# A nanobody against an ABM domain protein from Rhodopseudomonas

The surface this nanobody covers is one side of a helix, rich in acidic and aliphatic side chains, together with a neighbouring strand and part of another helix. It belongs to an ABM domain-containing protein from Rhodopseudomonas, and the sequence used may be a single domain of that protein. All the structures and binding outcomes described here come from a prediction model, and none from experiment.

Target sequence: METDQARAIHLKLRCRGPDGQDLIDYLREAAPFYQELPGVTIRLLRNVERPGEFVEIVEYATREAFDADQIRIAEDQQMLKLLGRWRALLTDPPVVEHYEDISTSIG

Starting nanobody (VHH): QVQLVESGGGLVQAGDSLRLSCAASGRTSGISLMGWFRQAPGKERERVASITSSGRRTDYADSVKGRFTISRDNAKRTLYLQMNTLKPEDTAVYYCAAFPGYEWTYWGQGTQVTVSS

Predicted structure:
């Protein structure tokens, strides 16, 4: 039986430009739209040693939120427009990793 | 990293049914959606149906709702498209695709479906 655990997606990004300011500006605009879907939270981490490199973290409170957002990312016209702009900011395809939140397993 | 191979296409009469299969191999654990697309001659590729890796959610193009059913068998790593009440307008090359989380990245070679009147 598949569990209903919270999920996260990590996207390791390498940005065009020397410090990735365009990605920061993009997410300032886009993250409110992303988070309109209940249970979706965006975090952005910048690599302190390589400032043009980031980890974008999309946290999902439930498996249902994850499933719904995957369909939205793939098929919603506004999301597709935003992701086209996002893609243009990157030098390479993102490295994408999927995580289950198993924090309850450690207390 | 992920390879997709479609099968099950063919020539059928309007009103017939056909079932397409897509075998997935490689590093499939990072795939969050799979889907079927189609492209008729001279037209842009269009999404037909999609299903989450959990199987919990499906989505369909309006033109196929009620006639087509997407499903998956995780043990066999196989995606299916059951196509009922086929129409000549369904004639196209059908593609299996896989979505690792930001775009439809992996594609099969396609299988031809031709529906004669």
């Amino acid at each position: 039986m598949e569990t209903d655990q919270a999920r996260a997606i990590h996207l390791k990004l390498r940005c065009r430009g020397p410090d990735g300011q365009d990605l920061i500006d993009y997410l300032r605009e886009a993250a409110p739209f992303y988070q309109e879907l209940p249970g979706v939270t965006i975090r952005l981490l910048r690599n302190v040693e390589r400032p043009g490199e980031f980890v974008e973290i999309v946290e999902y409170a439930t498996r249902e939120a994850f499933d719904a957002d995957q369909i939205r990312i793939a098929e919603d016209q506004q999301m597709l427009k935003l992701l086209g702009r996002w893609r243009a900011l990157l030098t390479d395809p993102p490295v994408v990793e999927h995580y289950e939140d198993i924090s309850t397993s450690i207390g | 990293q992920v390879q997709l191979v479609e099968s099950g296409g063919g020539l059928v009469q309007a009103g017939d049914s056909l079932r397409l299969s897509c075998a997935a191999s490689g590093r499939t654990s990072g795939i969050s959606l799979m889907g079927w697309f189609r492209q008729a001659p001279g037209k842009e590729r269009e999404r037909v149906a999609s299903i989450t890796s959990s199987g919990r959610r499906t989505d369909y193009a309006d033109s196929v709702k009620g006639r087509f059913t997407i499903s998956r068998d995780n043990a066999k790593r196989t995606l299916y498209l059951q196509m009922n009440t086929l129409k000549p307008e369904d004639t196209a090359v059908y593609y299996c695709a896989a979505f690792p989380g930001y775009e439809w990245t992996y594609w099969g070679q396609g299988t031809q479906v031709t529906v004669s009147s």

Residues are numbered sequentially along each chain, without an antibody numbering scheme. In the starting model, CDR1 lies by the target's Gln70 and His98, CDR2 follows the helix from Arg63 to Glu75, and CDR3 reaches Ile73, Ala74 and Trp86. Each mutant is compared with the parent sequence, meaning the best design up to that point.

## CDR1 and CDR3 on the helices and strand

With methionine in place of the binder's Ser32, in CDR1, computed binding goes down. Serine packs against the target's Phe66 and Gln70 and hydrogen-bonds to Gln70. Methionine keeps the packing and extends it to Ile9 and His98, but loses the hydrogen bond. The extra contact apparently does not pay for that loss.

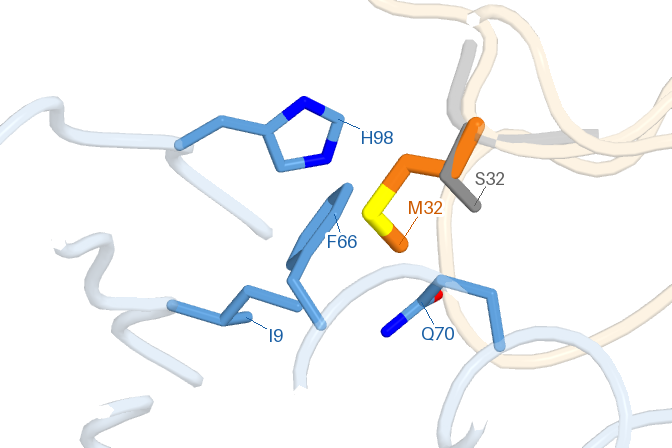
Methionine (orange) in place of Ser32 (gray), with the target's Ile9, Phe66, Gln70 and His98 in blue. Dashes in these pictures mark polar contacts in a single prediction; the text counts only contacts that most of the models share.

Histidine in place of Ser32 also gives a predicted loss. The ring still touches Phe66 and Gln70, but hydrogen-bonds to the target's His98 instead of Gln70. The binder's Gly30 loses its own backbone bond to His98, and Tyr102 leaves the target's Trp86, suggesting that the larger side chain disturbs the fit beyond its own site.

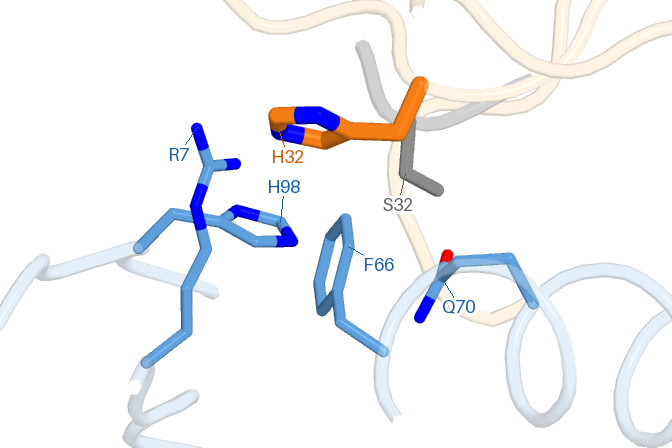
Histidine in place of Ser32, with the target's Arg7, Phe66, Gln70 and His98.

In CDR3, phenylalanine in place of Tyr102 leaves predicted binding essentially unchanged. Tyrosine lies against the target's Trp86, Pro94 and Val96. Phenylalanine retains only Trp86 of these and adds a backbone hydrogen bond to Arg87, while the Gly30 bond to His98 disappears. The tyrosine hydroxyl seems dispensable, and the parent sequence stays.

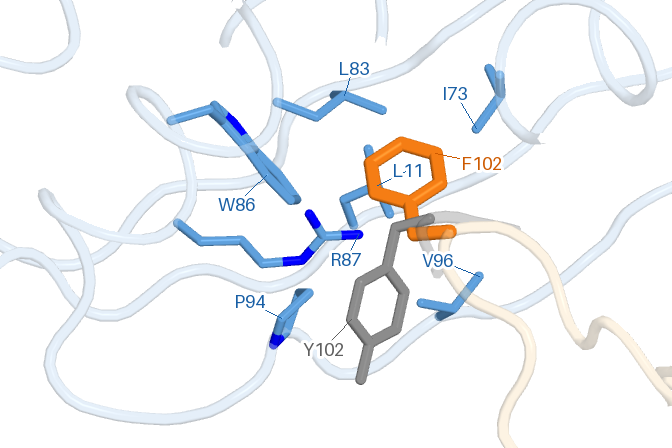
Phenylalanine in place of Tyr102, with the target's Leu11, Ile73, Leu83, Trp86, Arg87, Pro94 and Val96.

The modelled interface deteriorates sharply with phenylalanine in place of Trp104, also in CDR3. Tryptophan rests on the target's Ala74, and the mutant cannot be placed on the target with confidence. So modest a contact hardly explains the size of the loss. The indole may also support the shape of the loop.

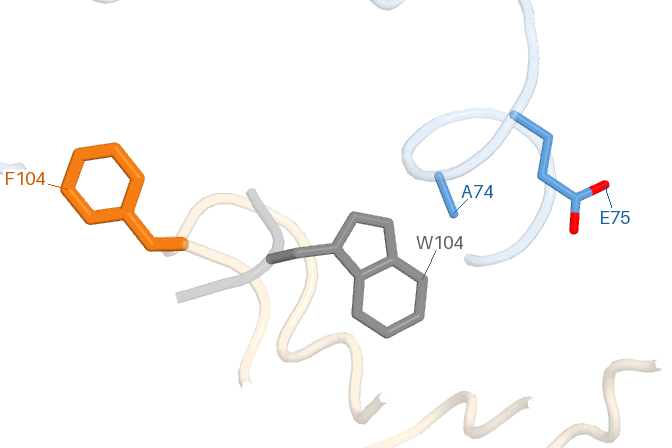
Phenylalanine in place of Trp104, with the target's Ala74 and Glu75.

## The three loops around the central helix

Lysine in place of Arg57, in CDR2, ranks about the same as the parent sequence and is not kept. Arginine forms a salt bridge with the target's Glu64 and lies along Asp67 and Ala68, whereas lysine rests on Ile71. The salt bridge probably contributes little, as is common for ion pairs exposed to water.

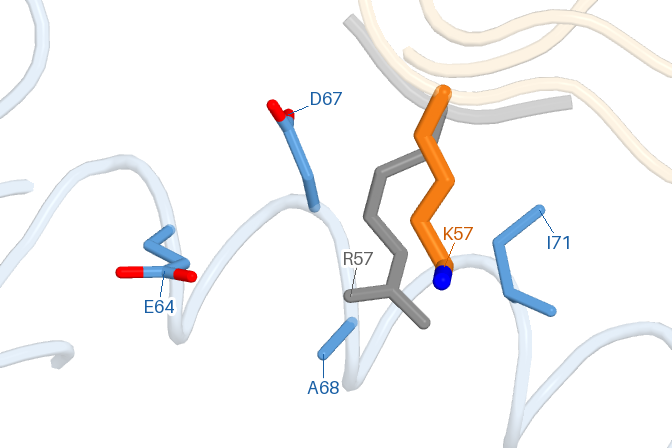
Lysine in place of Arg57, with the target's Glu64, Asp67, Ala68 and Ile71.

Predicted binding is reduced with phenylalanine in place of Ser32. No reliable pose emerges, so there are no new contacts to interpret. A plausible reading is that the ring is too bulky for the space by the target's Phe66 and Gln70, and it cannot supply serine's hydrogen bond.

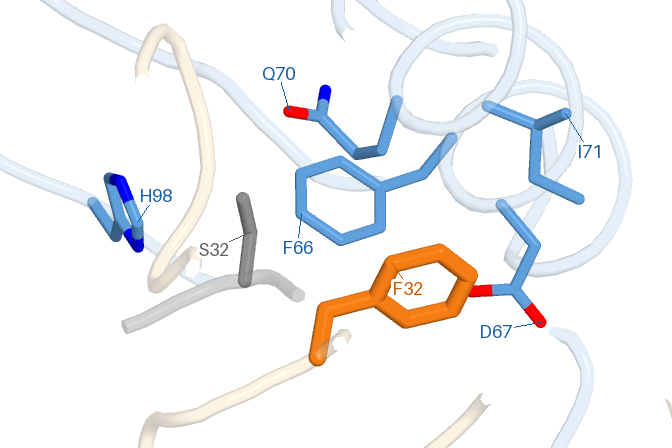
Phenylalanine in place of Ser32, with the target's Phe66, Asp67, Gln70, Ile71 and His98.

Arginine in place of Tyr102 brings a predicted gain, and this mutant becomes the parent sequence. The side chain keeps contact with the target's Trp86 but exchanges Pro94 and Val96 for Leu11 and Ile73. Its long, flexible stem probably reaches nonpolar surface that the aromatic rings miss. In later models its charged tip also pairs with the target's Glu56.

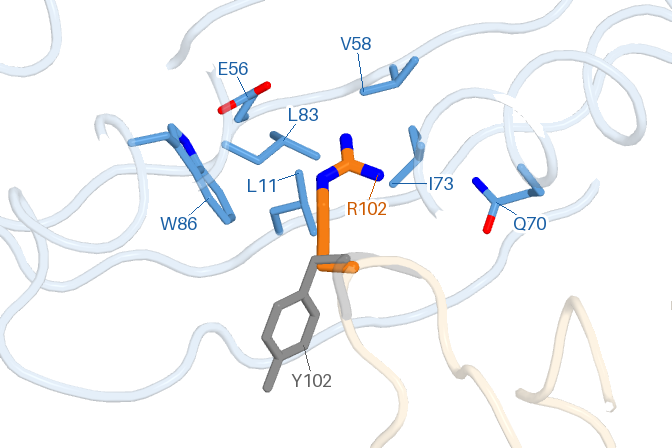
Arginine in place of Tyr102, with the target's Leu11, Glu56, Val58, Gln70, Ile73, Leu83 and Trp86.

## CDR1 beside Gln70 and His98

With leucine in place of Gly30, in CDR1, the design ranks worse. Glycine makes a backbone hydrogen bond to the target's His98, whereas leucine only grazes that residue. A branched, nonpolar side chain seems to spoil the backbone's approach while offering no polar contact in return.

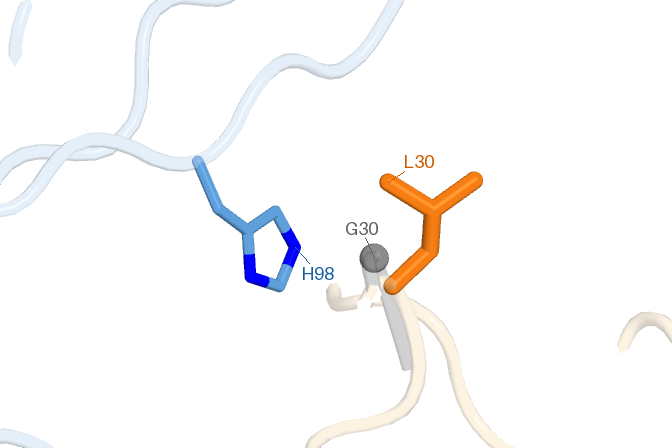
Leucine in place of Gly30, with the target's His98.

Proline in place of Ser32 causes a large predicted loss. It touches the target's Phe66, Gln70 and His98 but cannot make the hydrogen bond to Gln70. The binder's Leu33 also comes off Gln70, and Arg102 off Ile73. Proline's rigid backbone may distort the loop, adding to the cost of losing the hydroxyl.

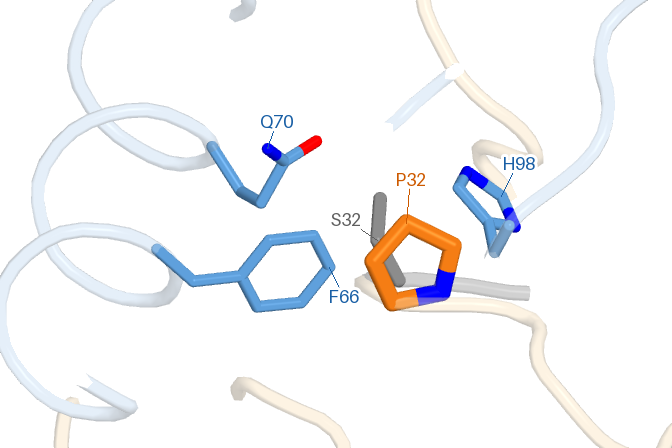
Proline in place of Ser32, with the target's Phe66, Gln70 and His98.

The modelled interface improves with glutamine in place of Gly30, and the mutation is carried forward. The backbone bond to the target's His98 survives, and the new side chain both packs against His98 and hydrogen-bonds to its backbone. Set beside the leucine result, this suggests that the position has room for a side chain whose polar end can engage the strand.

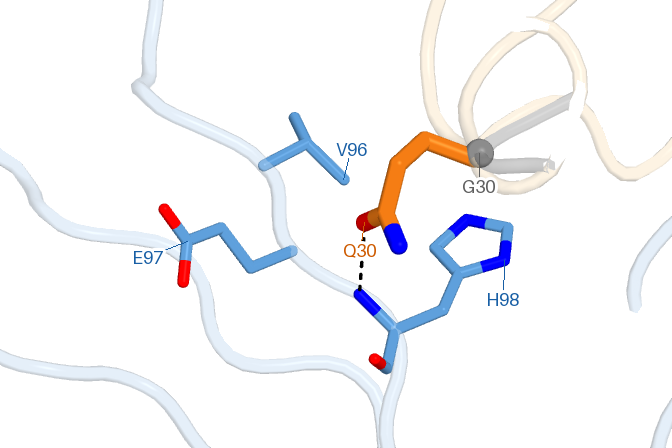
Glutamine in place of Gly30, with the target's Val96, Glu97 and His98.

## CDR2 and the acidic face of the helix

Computed binding goes up with serine in place of Asp59, in CDR2, and the mutation joins the parent sequence. Aspartate sits against the target's Glu75, putting negative charges side by side. Serine replaces that arrangement with a hydrogen bond to Glu75. Relief of the repulsion and the new bond probably both help, even though the binder's Arg102 loses a contact with the target's Leu83.

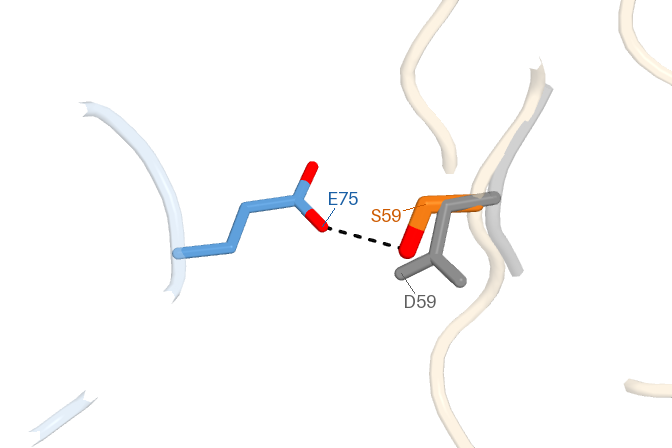
Serine in place of Asp59, with the target's Glu75.

Tyrosine in place of Arg57 makes no appreciable difference to predicted binding and is not adopted. In the current parent, arginine lies along the target's Asp67, Ala68 and Ile71, without its earlier salt bridge. Tyrosine contacts Glu64, Asp67 and Ala68 and hydrogen-bonds to Glu64, while the binder's Arg56 gains packing on Glu64 and Asp67 and a salt bridge to the latter. A richer set of contacts need not raise the ranking.

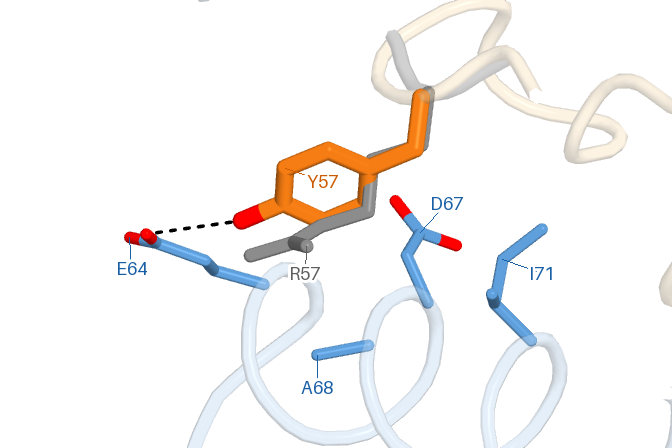
Tyrosine in place of Arg57, with the target's Glu64, Asp67, Ala68 and Ile71.

Next door, lysine in place of Arg56 also leaves computed binding about level, so arginine stays. The salt bridge to the target's Asp4 goes, and lysine finds no consistent partner. Asp4 lies in a loop near the N-terminus, and pairing with it appears to be worth little.

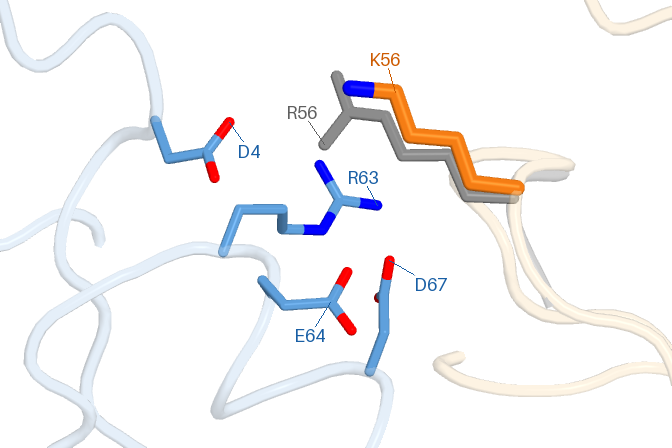
Lysine in place of Arg56, with the target's Asp4, Arg63, Glu64 and Asp67.

## Polar and nonpolar contacts of CDR3 and CDR1

With tryptophan in place of Glu103, in CDR3, predicted binding is greatly reduced. Glutamate forms a salt bridge with the target's Arg87, which tryptophan trades for packing on Arg87, Pro93 and Pro94. Farther away, the binder's Gln30 stops packing on His98, Ser53 loses its hydrogen bond to Arg63, and Arg56 parts from Asp4. The lost charge pairing and a shift caused by the bulky ring may both contribute.

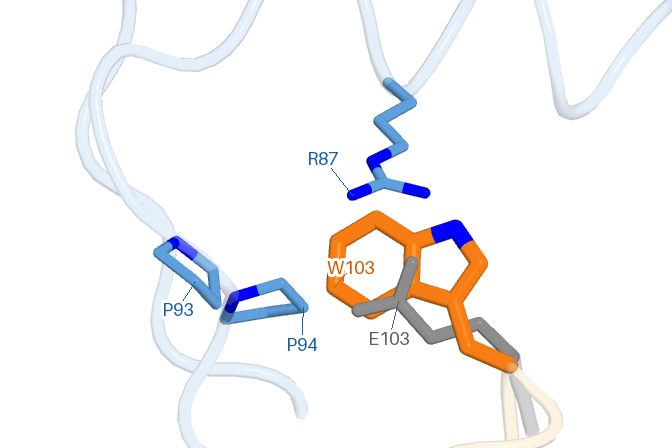
Tryptophan in place of Glu103, with the target's Arg87, Pro93 and Pro94.

Arginine in place of Gln30 ranks worse. The backbone bond to the target's His98 remains, but glutamine's packing and side-chain hydrogen bond are gone, and the binder's Arg102 loses its salt bridge to Glu56. Being long and polar is apparently not enough here, and the amide's fit to the strand seems to matter.

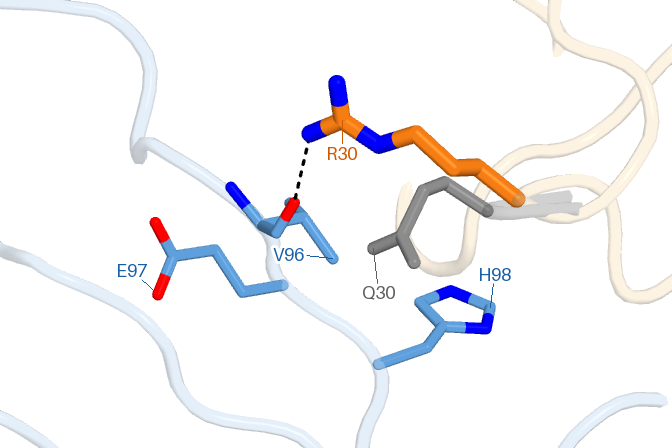
Arginine in place of Gln30, with the target's Val96, Glu97 and His98.

The modelled interface deteriorates with methionine in place of Phe99, in CDR3. The ring covers the target's Ile73 and Ala74, while methionine reaches only Ile73. New contacts appear elsewhere, but the binder's Leu33 leaves Ile71, Arg47 and Ser50 lose contacts with Glu75, and Arg56 approaches the like-charged Arg63. The flat, rigid ring may help seat the whole nanobody on the helix.

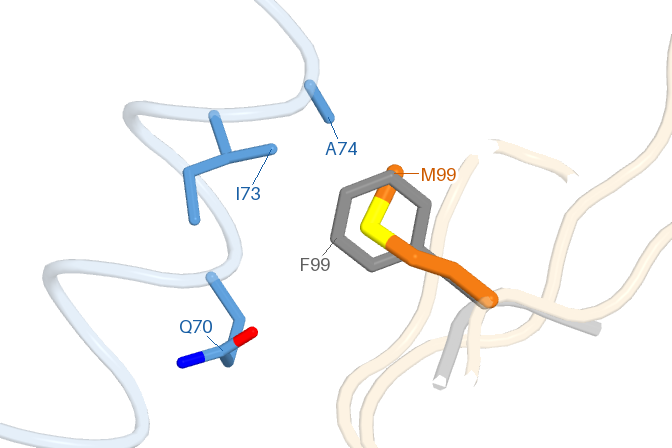
Methionine in place of Phe99, with the target's Gln70, Ile73 and Ala74.

Computed binding goes down steeply with glycine in place of Arg102. The packing on the target's Leu11, Ile73 and Trp86 vanishes along with the Glu56 salt bridge, leaving a backbone hydrogen bond to Arg87. Tyrosine, phenylalanine and arginine all touch Trp86, so the position seems to need a substantial side chain. Glycine may also loosen the loop.

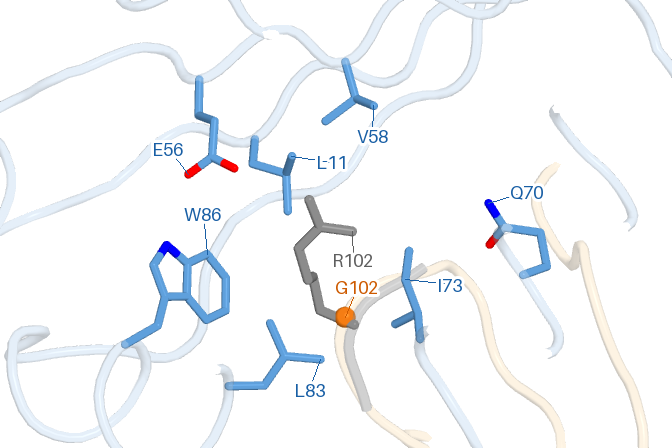
Glycine in place of Arg102, with the target's Leu11, Glu56, Val58, Gln70, Ile73, Leu83 and Trp86.

Asparagine in place of Leu33, in CDR1, produces a large predicted loss. Leucine packs on the target's Gln70 and Ile71. Asparagine stays on Gln70 and hydrogen-bonds to its backbone but gives up Ile71, and the binder's Gln30 no longer packs on His98. The similar size of the side chains suggests that leucine's nonpolar character is what counts.

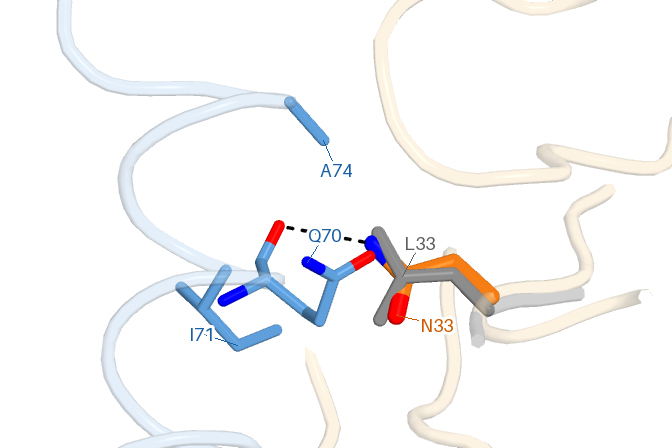
Asparagine in place of Leu33, with the target's Gln70, Ile71 and Ala74.

## The interface as a whole

The best design carries arginine in place of Tyr102, glutamine in place of Gly30 and serine in place of Asp59. It ranks far better than the starting nanobody, and its interface is predicted with confidence.

Final nanobody: QVQLVESGGGLVQAGDSLRLSCAASGRTSQISLMGWFRQAPGKERERVASITSSGRRTSYADSVKGRFTISRDNAKRTLYLQMNTLKPEDTAVYYCAAFPGREWTYWGQGTQVTVSS

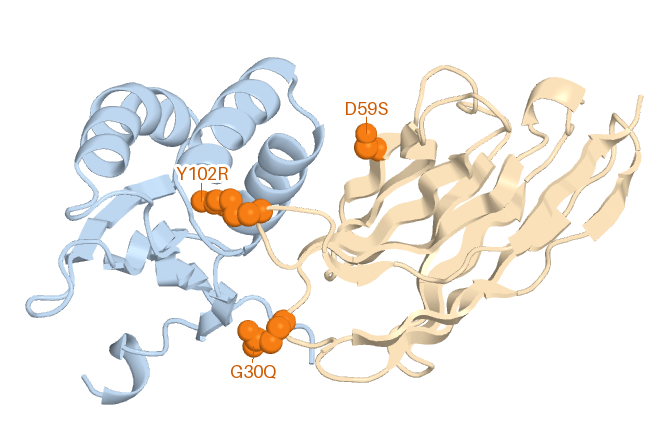
The whole final complex, with the target in pale blue, the binder in pale orange and the side chains that differ from the start as orange spheres.

The predictions favor nonpolar cover for the target's Ile71, Ile73 and Ala74, supplied by the binder's Leu33, Phe99 and Trp104. At binder position 102 they favor a long side chain, with arginine the best of those tried, lying across Leu11, Ile73 and Trp86 and ending at Glu56.

Around this core, the models prefer closely matched polar groups on the binder: serine at 32 for the target's Gln70, glutamine at 30 for His98 and glutamate at 103 for Arg87. The target's Glu75 suits hydrogen-bond donors and positive charge, provided by Ser59, Ser50 and the framework residue Arg47, although only position 59 is tested. Binder positions 56 and 57 tolerate the replacements tried.

The changes to avoid, on these predictions, are an acid facing Glu75, bulk or proline at 32, leucine or arginine at 30, a polar replacement for Leu33, smaller or floppier substitutes for the rings at 99 and 104, glycine at 102 and a large aromatic at 103.